The target is a WXG100 family type VII secretion target from Nocardia. Its binding site is an almost entirely helical surface, and the binder is an antibody Fv made of a VH and a VL chain.

Target sequence: MTARRYDLDAMQAFITLLDEKITALDGYNEDVKRSAEAVLAQFTGSAADAYYDSHDNWQKDAATFVDEIRALRERITVAHRNYVEAEQANREMRA

Starting design: VH: EVKLVESGGGLGQPGGSLRLSCATSGFTFSDYKMNWARQPPGKALEWLGFIRNKANGETTEYSASVKGRFTISRDNSQGILYLQMNTLRAEDSATYYCARRRRGGMDYWGQGTSVTVSS VL: DVLMTQTPLSLPVSLGDQASISCRFSQSLQSSLGSYFLEWYLQKSGQSPKLLIYKLSKRASGVPDRFSGSGSGTDFTLKISRVEAEDLGVYYCFQNARDPSTFGGGTKLEIK

Backbone model:
């Protein structure tokens, strides 16, 4: 069974939602990064160094998570394109 | 003031084991991620692995070249970093360095300890 | 694993010259947060490595401003604006952006 029209619309809506969420997560993550760095720049000592290293770990993990969502979004975009092309070919055969 | 001193190097045999130590002073050891690296004679530096600080659970990561054969551990009360080297190979012959990681860089290194694995 | 190529392997210079050392990677090191975990180290003959640059472009404590790090994507450069005798040795780039972390192959900065 080929994808129905509402399935293609739902896929497009999900792609749009992922784009919105990626943008929001990037912004939130950047705000957290900037705030933490501003606070940590005011302090020295081993406890501050430990928090800096924890923040760096968080930064790498946060960036990886967003990159994984981008990869999902790209895979769904390819799938959506393939379904659109198949649906158009089916319409042309019926016409 | 910050000081790192490796020890425990020497001659090893293929298939054998050695344990290297890195004695630290001048900083609160348990707050810092610690690294091991090595350098075969006349060759490039090679990163071996790290152990996270106490606050991050003291978990370890390793390069592919040593994973499964080497184990990094730490004694936070004594301020000592360890490298347990098992299943030694000739290609493990190198100077071994410990390094402290602080704020995005390995800012202090020890002087190194030499390991030679003879055939 | 991220593949990395450090060039040149040997860089002969005269004192006072500008020097450039390159690291190139098989994939981008930029995080989605725009951060780079790229570092540069100098190892002088018979000594342990010394941190020069961290976080792409930040100079470590005591490192002169003639050293600068830059780059983006897959291509990164360490520049020395005027080479001094104390700058001679082997330079290494180091990436901590993708596990496992890796050193470059090294660049020997030496007098012509």
């Amino acid at each position: 069974m080929t994808a129905r029209r509402y399935d293609l619309d739902a896929m497009q809506a999900f792609i749009t939602l992922l784009d919105e969420k990626i943008t929001a997560l990037d912004g939130y993550n950047e705000d957290v990064k900037r705030s933490a760095e501003a606070v940590l720049a005011q302090f020295t000592g081993s406890a501050a160094d430990a928090y800096y290293d924890s923040h760096d770990n968080w930064q790498k993990d946060a960036a990886t998570f967003v990159d994984e969502i981008r990869a999902l979004r790209e895979r769904i975009t390819v799938a959506h394109r393939n379904y659109v092309e198949a649906e158009q070919a089916n319409r042309e055969m019926r016409a | 003031e910050v000081k790192l001193v490796e020890s425990g190097g020497g001659l090893g045999q293929p298939g054998g084991s050695l344990r290297l130590s890195c004695a630290t002073s001048g900083f609160t050891f348990s707050d810092y991620k610690m690294n091991w690296a090595r350098q075969p004679p006349g060759k490039a530096l090679e990163w071996l692995g790290f152990i996270r600080n106490k606050a991050n659970g003291e978990t370890t990561e390793y390069s592919a070249s040593v994973k499964g054969r080497f184990t990094i551990s730490r004694d936070n009360s004594q301020g000592i970093l360890y490298l347990q080297m098992n299943t030694l190979r000739a290609e493990d012959s190198a100077t071994y360095y410990c390094a402290r990681r602080r704020r995005g860089g390995m800012d202090y290194w020890g002087q190194g300890t030499s390991v030679t694995v003879s055939s | 694993d991220v593949l990395m190529t450090q060039t040149p392997l040997s860089l002969p210079v005269s004192l006072g010259d500008q020097a450039s050392i390159s690291c190139r990677f098989s994939q981008s090191l930029q995080s989605s947060l725009g951060s780079y975990f790229l570092e540069w180290y100098l190892q002088k003959s018979g000594q342990s490595p010394k941190l020069l640059i961290y976080k792409l472009s930040k100079r470590a404590s005591g490192v002169p401003d003639r050293f600068s790090g830059s780059g983006s994507g897959t291509d990164f450069t360490l520049k020395i604006s005027r080479v001094e005798a104390e700058d001679l040795g082997v330079y290494y780039c180091f990436q901590n952006a993708r596990d496992p972390s890796t050193f470059g192959g090294g660049t020997k900065l030496e007098i012509k």

The site runs from target N29 to R70 and is rich in acidic side chains. At the start, the VH loops cover target S46 to S54, while the VL loops reach target N29, D56, Q59 and K60. Numbering is sequential along each chain, with no antibody scheme applied. Every structure and binding effect described here is computed, not measured. Each round tests substitutions on the best design so far, called the working design.

Problem: What does VL K55L, in CDR-L2, do to the complex?

Solution: It is predicted to destabilize it. The lysine forms a salt bridge with target D56, which leucine cannot do. That loss may be the cause, but the variant cannot be placed reliably on the target, so its contacts are unknown.

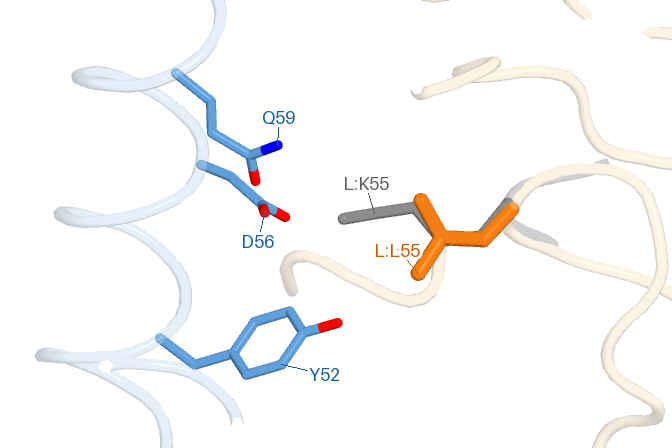
VL K55L laid onto the earlier pose near target Y52, D56 and Q59, with the old side chain gray, the new one orange and target residues blue. Here and below, any dashes link polar atoms that lie close in one sampled model; only those that persist from model to model count as bonds in the text.

Problem: How does VH R52K, in CDR-H2, fare?

Solution: Computed binding stays about level, and the substitution is not kept. Both side chains are positive and only graze target N57. Elsewhere, VH K33 gains a salt bridge and VH N56 a hydrogen bond to target D53, with no evident net benefit.

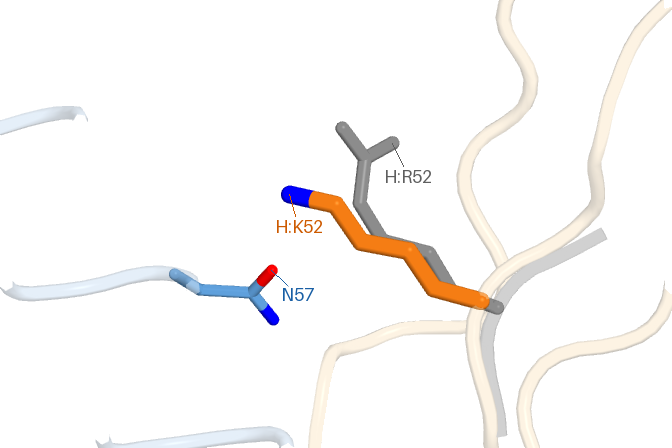
VH R52K beside target N57.

Problem: What happens with VH K33N, in CDR-H1?

Solution: It is predicted to be neutral, so the lysine stays. Either residue only brushes target D53 and N57, suggesting that the charge contributes little in this design.

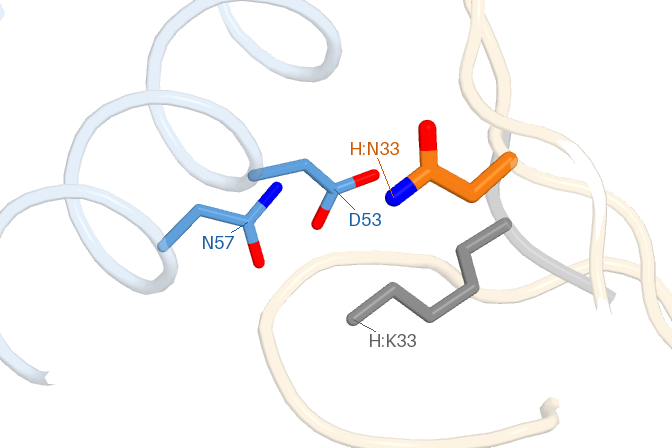
VH K33N with target D53 and N57.

Problem: What is the effect of VL N96R, in CDR-L3?

Solution: The variant is predicted to bind more tightly and becomes the working design. Asparagine makes a backbone hydrogen bond with target K60, whereas arginine forms a salt bridge with target D56. A long, positive side chain seems well suited to this acidic spot.

The neighbours also change. VL K55 leaves target D56 for a salt bridge with target E37 and a hydrogen bond to target Y52. VL F37 loses its packing against target D56, and VH N56 gains a hydrogen bond to target N57.

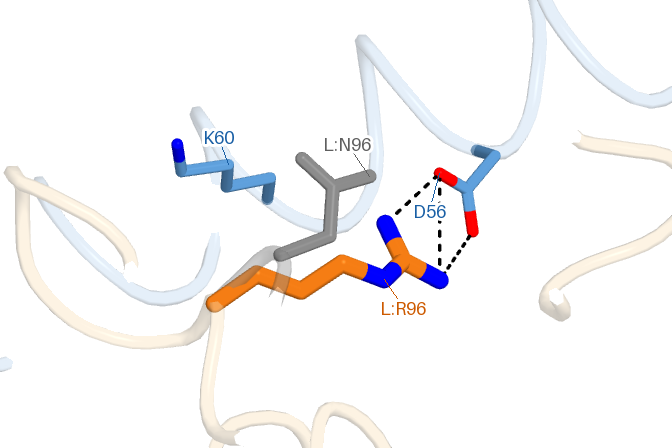
VL N96R with target D56 and K60.

Problem: How does the design respond to VL L33Y, in CDR-L1?

Solution: Computed binding goes down sharply. Leucine nestles among target N29, E30, K33, Q59 and A63. Tyrosine may be too bulky for that space, although there is no dependable model of the bound variant to confirm it.

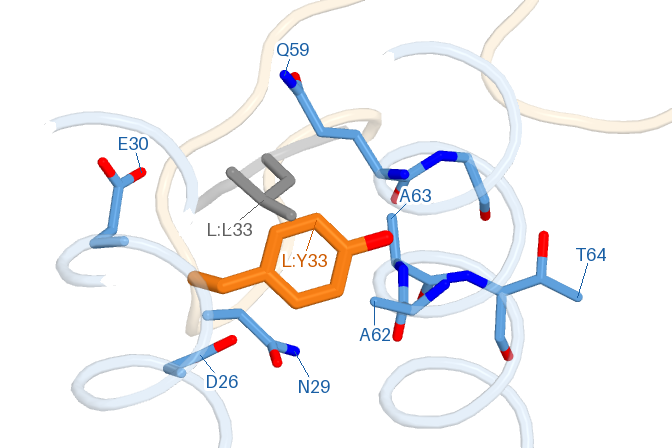
VL L33Y laid onto the earlier pose, near target N29, E30, Q59 and A63.

Problem: What about VL S32P, next door in the same loop?

Solution: This variant is expected to be a much weaker binder. Serine rests against target E30 and hydrogen-bonds to it. Proline lacks the hydroxyl and restricts the backbone. Either could matter, but how the variant sits on the target is uncertain.

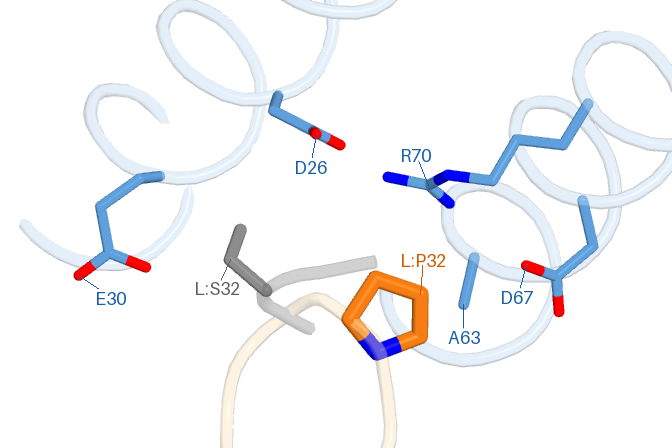
VL S32P near target E30, A63 and D67.

Problem: What does VH R103K, in CDR-H3, change?

Solution: It is predicted to be deleterious. In the working design, arginine forms a salt bridge with target D49, hydrogen-bonds to the backbone of target L40 and F43, and lies against target Y52. Lysine keeps only the last of these. The position appears to need arginine's branched hydrogen-bonding group, beyond a simple positive charge.

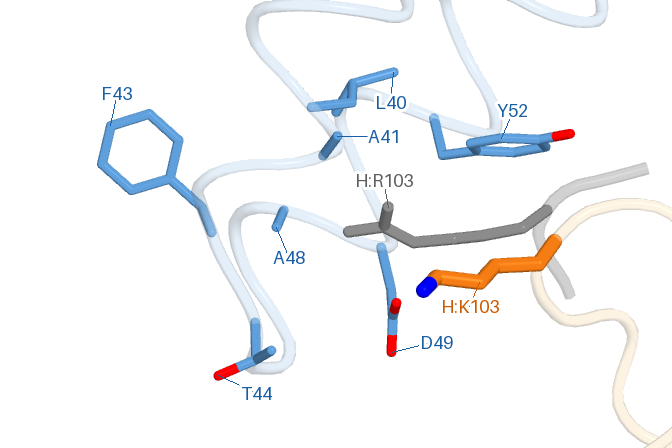
VH R103K with target L40, F43, D49 and Y52.

Problem: How does VH A55L, in CDR-H2, affect the complex?

Solution: It is predicted to stabilize it and is carried forward. Alanine makes no lasting contact, while leucine reaches target A50 and Y51, probably burying nonpolar surface that the shorter side chain leaves open. VH K33 also trades a hydrogen bond to target N57 for a salt bridge with target D56.

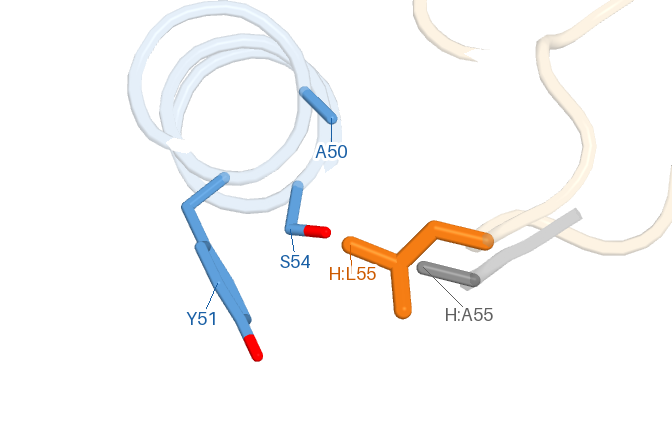
VH A55L with target A50, Y51 and S54.

Problem: What follows from VL L33N, in CDR-L1?

Solution: The variant is predicted to bind more weakly. Leucine here touches target N29, K33 and Q59, but asparagine retains only the first. VL S31 also loses contact with target V66, and VL S32 its hydrogen bond to target E30. Together with the tyrosine round, this suggests a preference for a medium-sized nonpolar side chain.

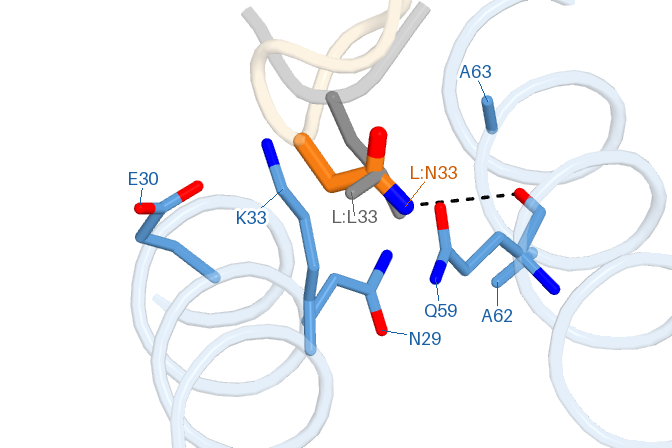
VL L33N with target N29, K33 and Q59.

Problem: What does adding a hydroxyl through VL F37Y, in CDR-L1, do?

Solution: Computed binding goes down. Phenylalanine lies against target Q59 and K60, while tyrosine contacts target D56 and K60 and hydrogen-bonds to target D56 and Q59. The loop gains other hydrogen bonds too, but the salt bridge from VH K33 to target D56 disappears, as do the VL S31 and S32 contacts. VL R96 also ends up near the like charge of target K60. These costs may outweigh the new bonds.

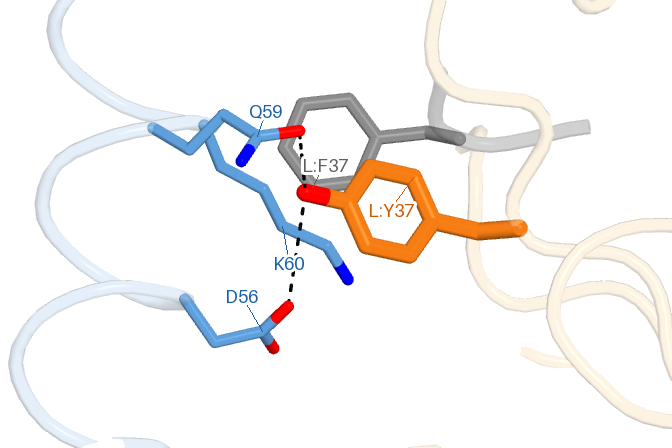
VL F37Y with target D56, Q59 and K60.

Problem: How do VH L55V, VH R102M and VL Q30N fare together?

Solution: They are predicted to destabilize the complex greatly. In CDR-H2, valine gives up target A50 and Y51 and merely skims target S54. In CDR-H3, methionine still touches target D49 but loses arginine's salt bridge. In CDR-L1, asparagine drops faint contacts with target D67 and R70. The two VH losses are plausible causes, though this round cannot apportion the effect.

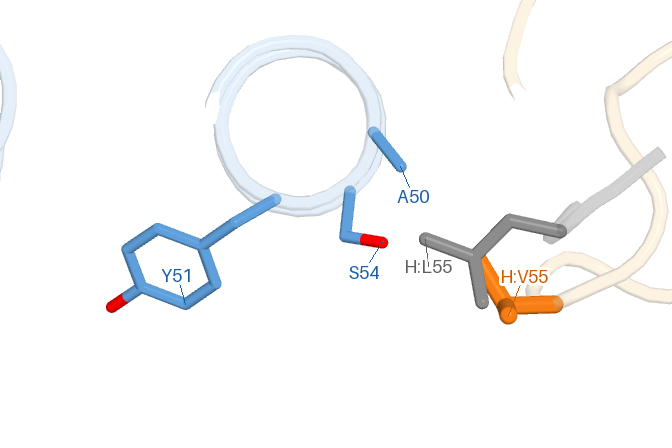
VH L55V with target A50, Y51 and S54.

Problem: What comes of combining VH N56S, VL S32G and VL F37A?

Solution: The result is expected to be a weaker binder. In CDR-H2, serine keeps the hydrogen bond to target N57 but lets go of target S54. In CDR-L1, glycine loses the hydrogen bond to target E30, and alanine no longer reaches target Q59 or K60. Each smaller side chain sheds contacts, so none can be singled out.

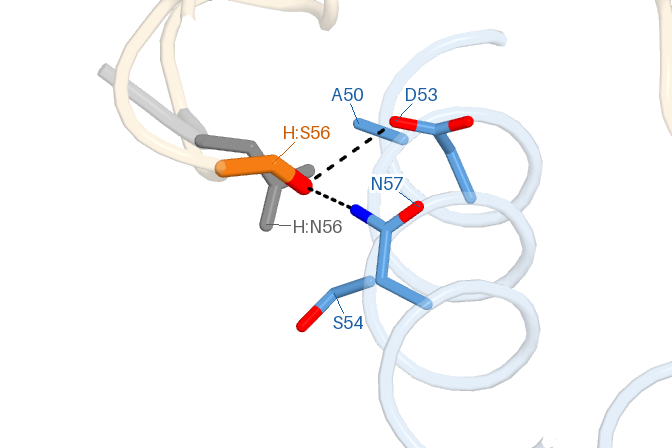
VH N56S with target S54 and N57.

Problem: What happens when CDR-L2 takes VL K55Y?

Solution: The substitution is predicted to be deleterious. Tyrosine leans on target Y52 and hydrogen-bonds to target D56, replacing lysine's salt bridge with target E37 and hydrogen bond to target Y52. Contacts shift elsewhere too, with VH R103 losing its bond to target L40. Since leucine also falls short, positive charge probably matters here.

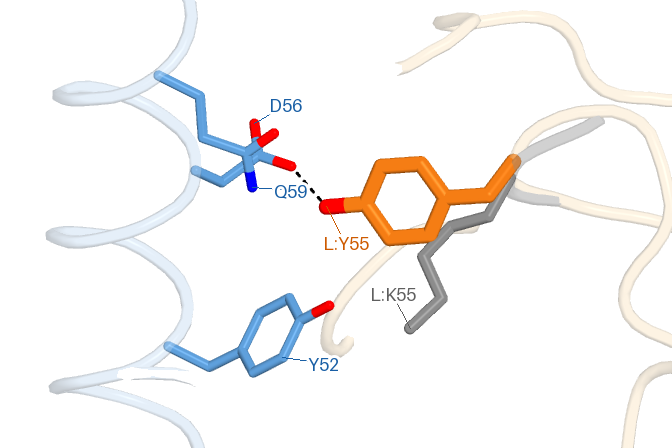
VL K55Y with target Y52, D56 and Q59, the old binder laid onto the new pose.

Problem: What is the joint effect of VH R52K, VL G34L and VL Y36D?

Solution: Computed binding goes up, and all three enter the working design. In CDR-L1, leucine settles against target A63, which glycine hardly reaches. Aspartate replaces tyrosine's packing against target K33 with a salt bridge and adds a hydrogen bond to target Q59, though it sits near the negative target E37.

VH K52 still only grazes target N57. Its earlier neutral result points toward the VL pair, but the surrounding design has changed since then, and neither VL substitution is tested alone.

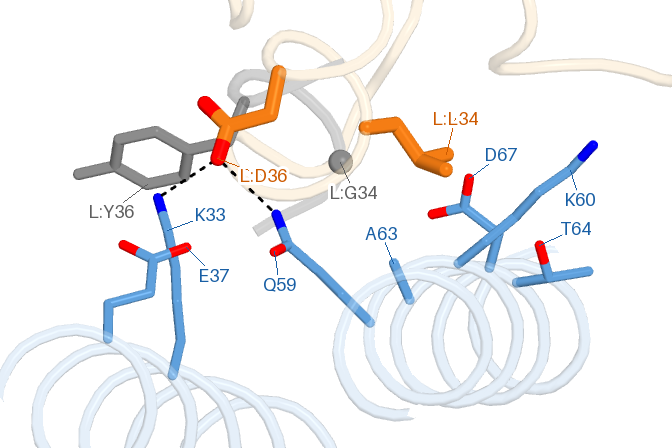
VL Y36D and VL G34L with target K33, E37, Q59 and A63.

Problem: How does VH L55R, in CDR-H2, compare with the working design?

Solution: It is predicted to bind more weakly, so leucine stays. Arginine touches target A50 but loses target Y51. Nearby, VH N53 loses a hydrogen bond to the backbone of target A50, and VH N56 its packing against target S54. This patch seems to suit a nonpolar side chain with more reach than alanine or valine.

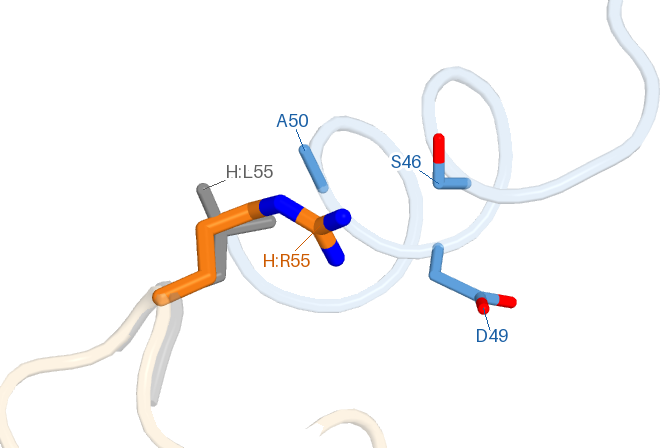
VH L55R near target S46, D49 and A50, the old binder laid onto the new pose.

The best design overall carries VH R52K and A55L with VL G34L, Y36D and N96R. It is expected to be a much stronger binder than the starting design, although confidence in its modelled interface is only moderate.

Final design: VH: EVKLVESGGGLGQPGGSLRLSCATSGFTFSDYKMNWARQPPGKALEWLGFIKNKLNGETTEYSASVKGRFTISRDNSQGILYLQMNTLRAEDSATYYCARRRRGGMDYWGQGTSVTVSS VL: DVLMTQTPLSLPVSLGDQASISCRFSQSLQSSLLSDFLEWYLQKSGQSPKLLIYKLSKRASGVPDRFSGSGSGTDFTLKISRVEAEDLGVYYCFQRARDPSTFGGGTKLEIK

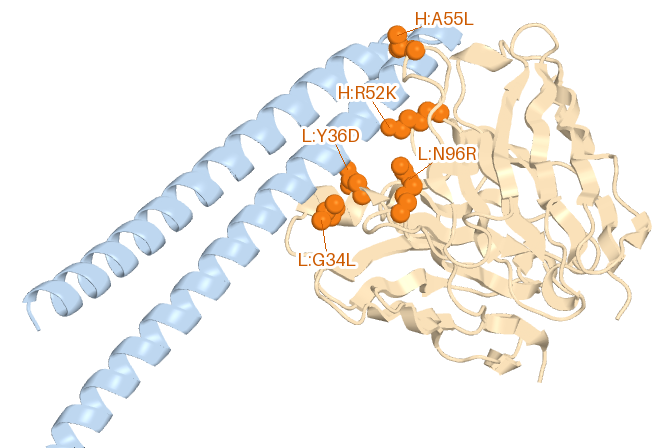
The final complex, with the target pale blue, the binder pale orange and side chains that differ from the start as orange spheres.

For this target, the predictions favor positive side chains facing its acidic residues: VH R102 and R103 at target D49, VL R96 at target D56, and VL K55 at target E37. In the final model, VL R98 also pairs with target D67, while the acidic VL D36 and D99 meet target K33 and K60.

They also favor nonpolar side chains of fitting size: VH L55 against target A50 and Y51, VL L33 by target N29 and Q59, VL F37 against target Q59 and K60, and possibly VL L34 at target A63. Hydrogen bonds complete the modelled interface, from VH CDR-H1 to target S46 and D49, VH N56 to target S54 and N57, and VL S32 to target E30.

The predictions argue against removing the charge of VL K55, swapping VH R103 for lysine, or replacing VL S32 with proline. They likewise disfavor tyrosine or asparagine in place of VL L33, a short or charged side chain in place of VH L55, and tyrosine in place of VL F37, even though it adds hydrogen bonds.